The binder covered a patch of the Mu-like prophage protein gp16 from Hyphomicrobiales where the end of a helix and the loop after it lay beside the helical end of the chain. This surface offered leucines, acidic side chains and exposed backbone. All structures and effects on binding described here came from computational prediction, not laboratory measurement.

Target sequence: MSRYLAQIHIAKKDLALDEDSYRAVLKRVAGKSSAKDLSEAQRLRVVTEFKRLGWEPKKQGGAFRPASSKGYVRKLYALAKNLDDLGYWEAPYKEALRSFVKNRSDVDDPEWLTYDQATPLIEALKEIEGRLLG

Starting binder sequence: SPDARVRSAAETGRRIVRRAKRRLEAASDPAAEAREALRRMQKFLRLQAPVIYASPLGRRLFGEIGRDFRRLL

Here is the predicted structure of the unmutated complex.
Amino acid sequence: MSRYLAQIHIAKKDLALDEDSYRAVLKRVAGKSSAKDLSEAQRLRVVTEFKRLGWEPKKQGGAFRPASSKGYVRKLYALAKNLDDLGYWEAPYKEALRSFVKNRSDVDDPEWLTYDQATPLIEALKEIEGRLLG
Amino acid sequence: SPDARVRSAAETGRRIVRRAKRRLEAASDPAAEAREALRRMQKFLRLQAPVIYASPLGRRLFGEIGRDFRRLL
């Protein structure tokens, strides 16, 4: 697998991009809707754009991952960090996310959410991000 | 409306400046915090470029935000 293709997939996950936002970046930068249809030069441009957007590659190229957690929990933390970059939270963003989750679901720790409980929270955070970006 | 989108985006830009100011005032390592503030603002401006440069209102409001941000650093 291409190193740049792997980085594109990792960056999508790390930036918590939904499918529409992800495809919009690919289309804006390289004119195509799928990363597998890109040349290596086009893939490098997409990786460069994700870095410009704030993606910080991990030193081990995705071979090392943070402590295992549920995918929807990782998505909540990634979305909360995106909102933090936009100045949304007054408190440190992990504390703010815990409060957000508690207030909307009565669950004290995002790690304890079920998939069904997390889905509306994920959509709410995406909606807030969309409003902040205009 | 297009103007409503521009005004909403500008409010977010001003929020980023206010948060950066507070974080810099509280920072134990101001140089590191300044680099983070710059990264956040650059990311935001790149995401919002189509909105900013589509109208005279966008250019005016984000010109003001840019000047405020530069004075902060």

On the binder's first helix, T12 and I16 rested against target L86, R19 reached along the target loop from G87 to E90, and R23 paired with target D84. On its second helix, R39, R40 and K43 formed salt bridges with target D85, while F44, L47 and Q48 gathered around target L133. Each variant was made from the best design so far, called the reference, and compared with it.

R19A, within the binding region of the first helix, was predicted to favor binding. The arginine had lain against target G87 and E90 and hydrogen-bonded to the backbone of target W89, whereas alanine touched only G87. Binder R22 took over the W89 and E90 contacts, and binder R23 gained a hydrogen bond to the backbone of target D84, although binder S8 lost its bond to target R131. The shorter side chain may have given its neighbors room to settle. This variant became the reference.

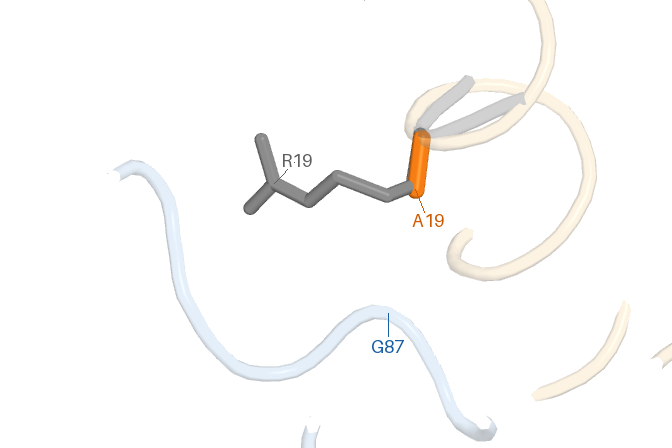
R19A beside target G87, with the old side chain in gray, the new one in orange and the target in blue. Each close-up shows one of several predicted models, with close polar atoms joined by dashes; the text follows the consensus of the predictions, so the two can differ.

Modelling R23D suggested much poorer binding, with no reliable placement on the target. Binder R23 had held target D84 through both a salt bridge and a backbone hydrogen bond. Aspartate is much shorter and carries the same charge as D84, so it probably turned attraction into repulsion.

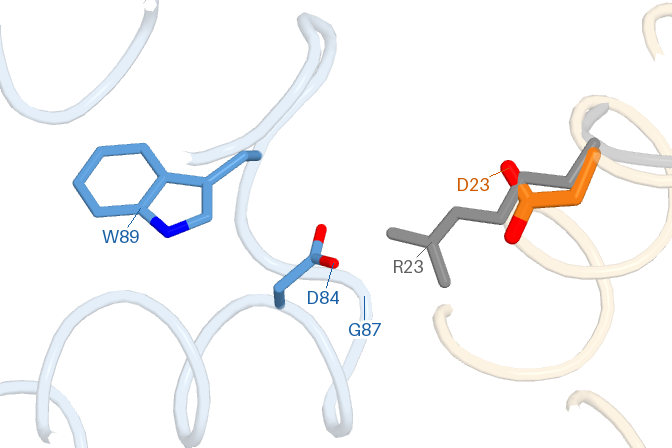
R23D with target D84, G87 and W89.

The next change was R35Q, on the second helix, and predicted binding stayed about the same. Neither arginine nor glutamine made steady contact with the target, so this charge apparently contributed little to the interface. The change was not kept.

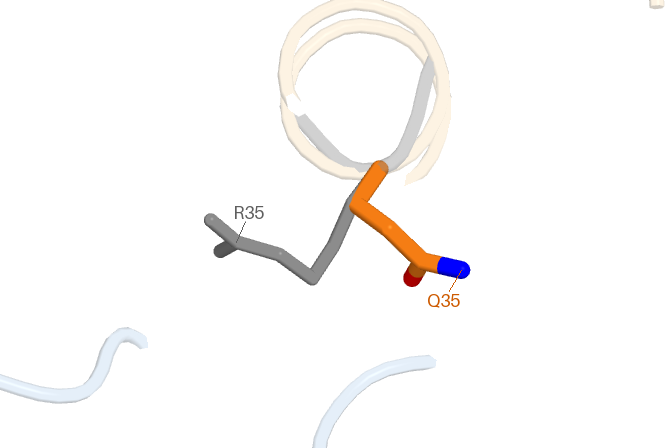
R35Q, with no target residue near enough to be drawn.

After R23P, the binder showed a large loss in predicted affinity and no longer docked convincingly. Proline could not replace the arginine's bonds to target D84, and it also tends to distort helices. Both replacements at this position gave up the positive charge, a plausible common cause.

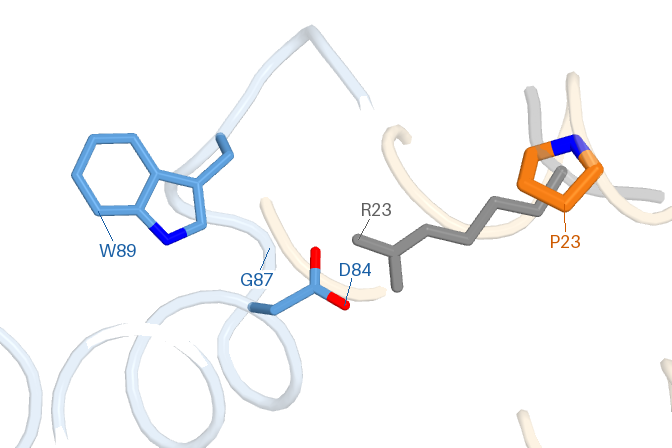
R23P near target D84, G87 and W89.

When I16Q was applied, computed binding went down sharply. The isoleucine had sat against target L86, and the variant had no dependable bound arrangement. A polar amide was probably a poor partner for the leucine's hydrocarbon surface.

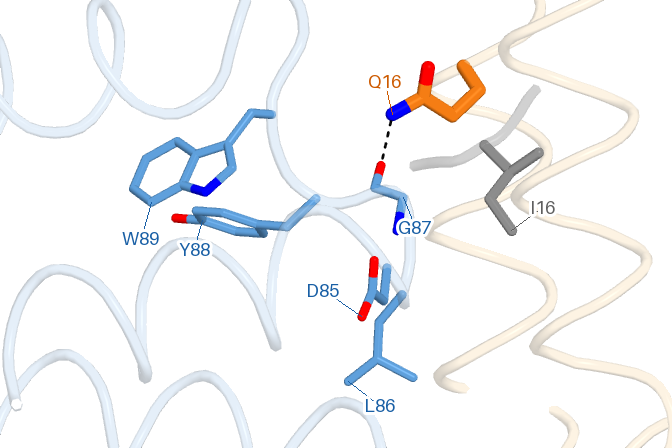
I16Q with the target stretch from D85 to W89.

A19N/R40N, spanning both contact helices, strongly disfavored binding in the prediction. Binder A19 had touched target G87, and binder R40 had leaned on target D85 and formed a salt bridge with it. The variant could not be placed with confidence. Crowding at the loop, the missing charge or both could have been responsible.

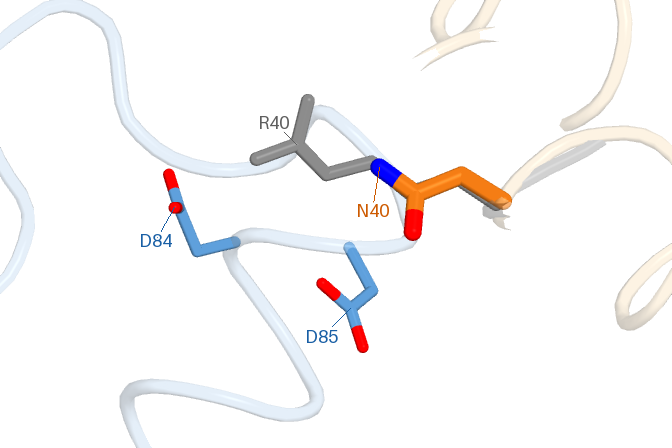
R40N, one of the paired changes, with target D84 and D85.

R40H was predicted to give far weaker binding, and it left the binder's position uncertain. Histidine is shorter than arginine and mostly uncharged at neutral pH, so it was unlikely to preserve the salt bridge to target D85. This single change showed that binder position 40 was sensitive in its own right.

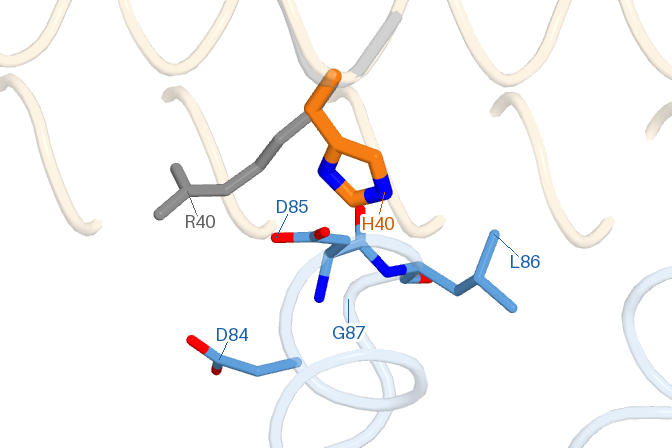
R40H alongside target D84, D85, L86 and G87.

R22Y was introduced on the first helix, and the predicted outcome was a steep decline, with no well-defined complex. In the reference, binder R22 hydrogen-bonded to the backbone of target W89 and lay against target E90, pairing with its charge. A rigid, neutral ring presumably could not do both jobs.

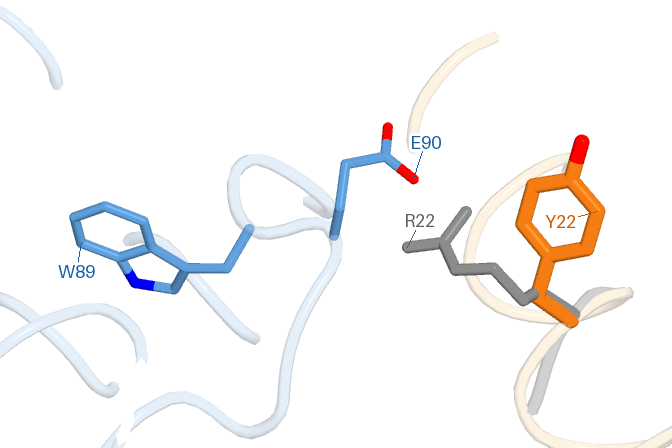
R22Y beside target W89 and E90.

With A32N/K43N, expected affinity fell far below that of the reference, and no trustworthy binding geometry emerged. Binder K43 had formed a salt bridge with target D85, while binder A32 had no steady target partner. The salt bridge was the obvious suspect, but asparagine is also a poor helix former, and neither change was tested alone.

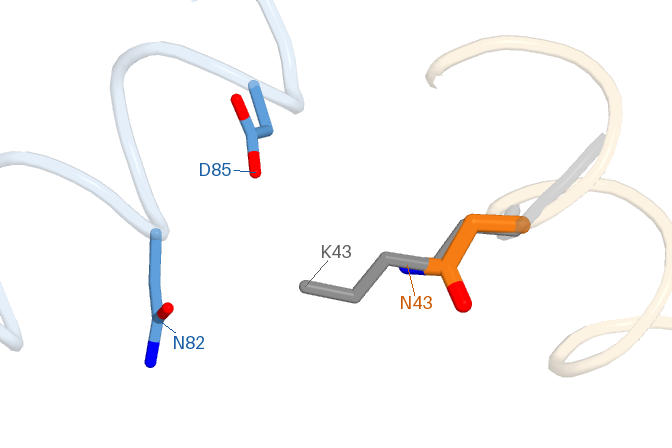
K43N, one of the paired changes, with target N82 and D85.

Once T12V was applied, modelled binding dropped heavily and the docking became unreliable. Binder T12 had nestled against target L86 and L132 and hydrogen-bonded to the L132 backbone. Valine has nearly the same shape, with a methyl in place of the hydroxyl, which pointed to the hydrogen bond as the important loss.

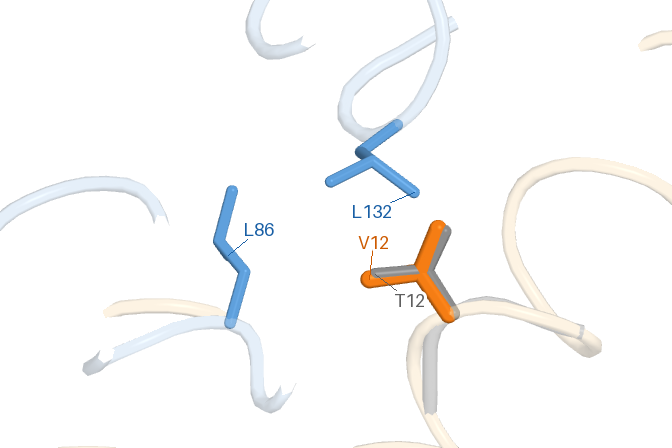
T12V with target L86 and L132.

S8V, early in the first helix, favored binding according to the prediction. The serine had only grazed target R131, whereas valine settled against target G134 at the end of the chain. That added packing apparently outweighed the loss of close contact between binder R22 and target E90. This variant became the reference, carrying both R19A and S8V.

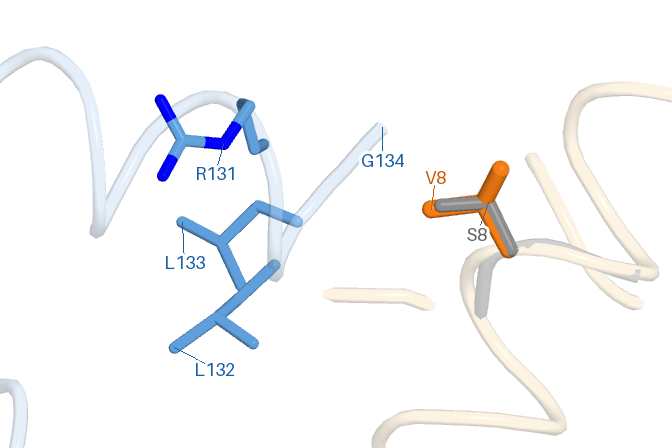
S8V beside target R131, L132, L133 and G134.

The prediction for A9L suggested much worse binding and gave no credible placement. Binder A9 had made no steady target contact, so lost contacts did not explain the result. Leucine may have been too bulky for the available space.

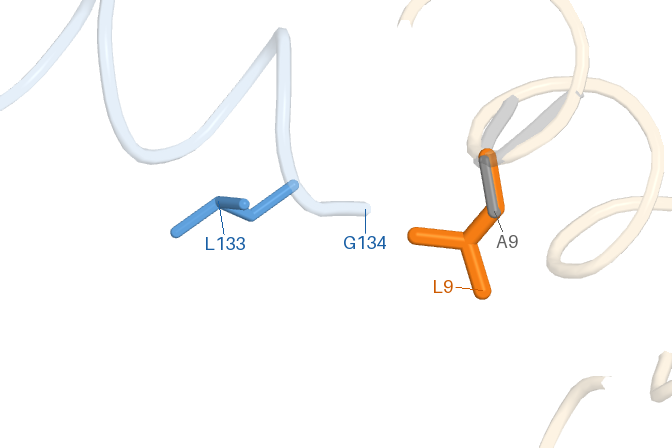
A9L near target L133 and G134.

The changes V8T/F44Y were made together, and the predicted outcome was an improvement. Threonine kept the valine's contact with target G134. Tyrosine stayed against target L86 but gave up the phenylalanine's contact with target L133, and binder R22 again rested on target E90. This comparison alone could not divide the credit, and both changes passed into the new reference.

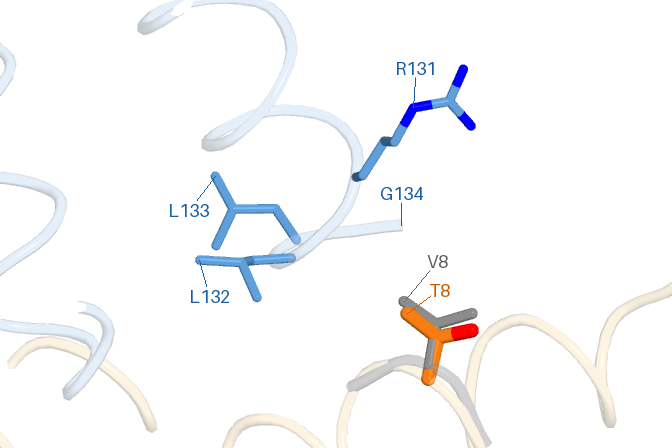
V8T, one of the paired changes, with target R131 through G134.

After A19V, the binder lost much of its computed affinity and had no clear seat on the target. The alanine had fitted against target G87. Since the longer arginine had been accommodated here in the starting design, size alone seemed an unlikely cause. Valine branches right beside the backbone, and it may have crowded the target loop or weakened the binder helix.

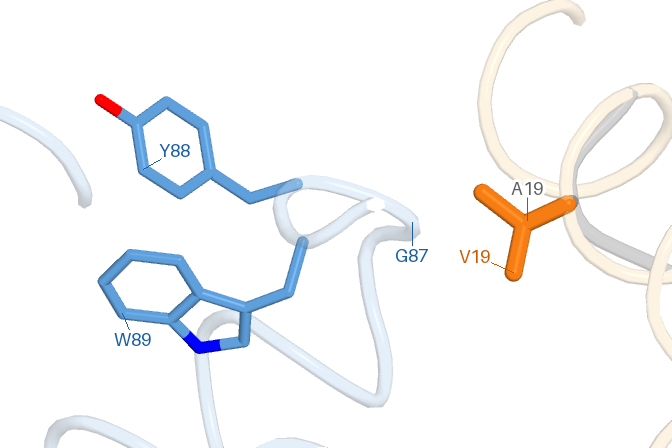
A19V with target G87, Y88 and W89.

With I16Y applied, predicted binding went far down, and the complex was poorly defined. The large ring probably did not fit where isoleucine had met target L86. Taken with I16Q, this suggested a need for both nonpolar character and moderate size.

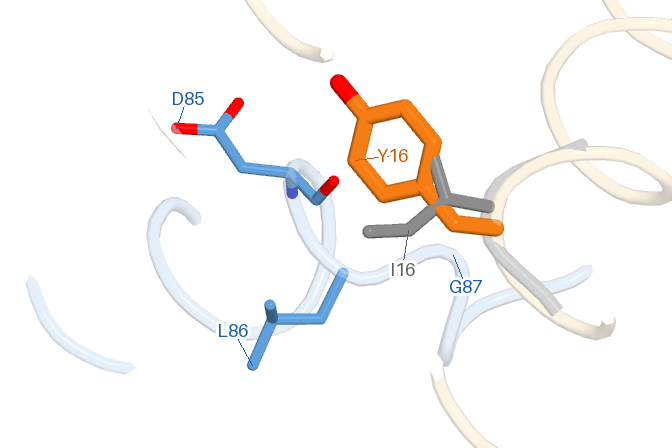
I16Y beside target D85, L86 and G87.

Y44F, in the binding region of the second helix, was predicted to disfavor binding. Phenylalanine kept target L86 and regained target L133, but binder A19 lost its contact with target G87, binder R40 its salt bridge to target D84, and binder L47 its packing against target L133. Because binder T8 stayed in place, this reversal isolated a benefit of the tyrosine, which was retained. No hydrogen bond from its hydroxyl to the target appeared, so it may have helped by adjusting how the whole binder sat.

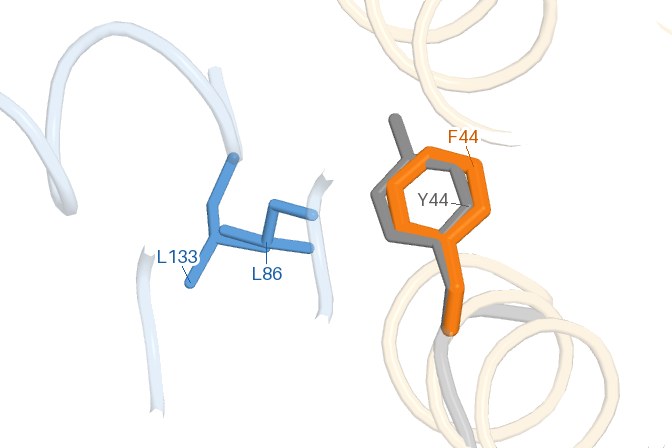
Y44F with target L86 and L133.

The best design overall differed from the start by S8T/R19A/F44Y and was predicted to bind far better, with a confidently modelled interface.

Final binder sequence: SPDARVRTAAETGRRIVRAAKRRLEAASDPAAEAREALRRMQKYLRLQAPVIYASPLGRRLFGEIGRDFRRLL

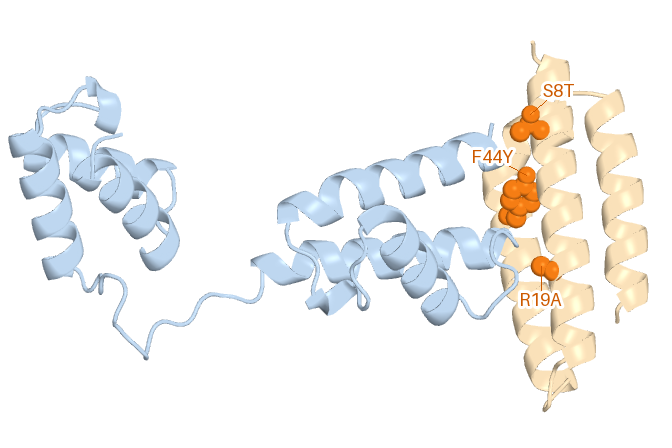
The final complex, with the target in pale blue, the binder in pale orange and the side chains changed by S8T/R19A/F44Y as orange spheres.

For this target, the predictions favored a closely fitted center flanked by positive charge. Binder T12, I16 and Y44 covered target L86, with a hydroxyl preferred at 12, a medium-sized aliphatic side chain at 16 and tyrosine over phenylalanine at 44. Binder R22, R23 and R40 supplied long, basic side chains for target E90, D84 and D85. Binder R39 and K43 also paired with target D85, and binder L47 and Q48 met target L133, although none of these was tested alone.

Near target G87 and G134, the predictions favored compact binder residues: alanine at 19 and valine or threonine at 8. They argued against removing or reversing the charges that faced the acidic patch, dropping the hydroxyl at binder position 12, placing a polar or aromatic residue at 16, and introducing bulk at 9 or branching at 19.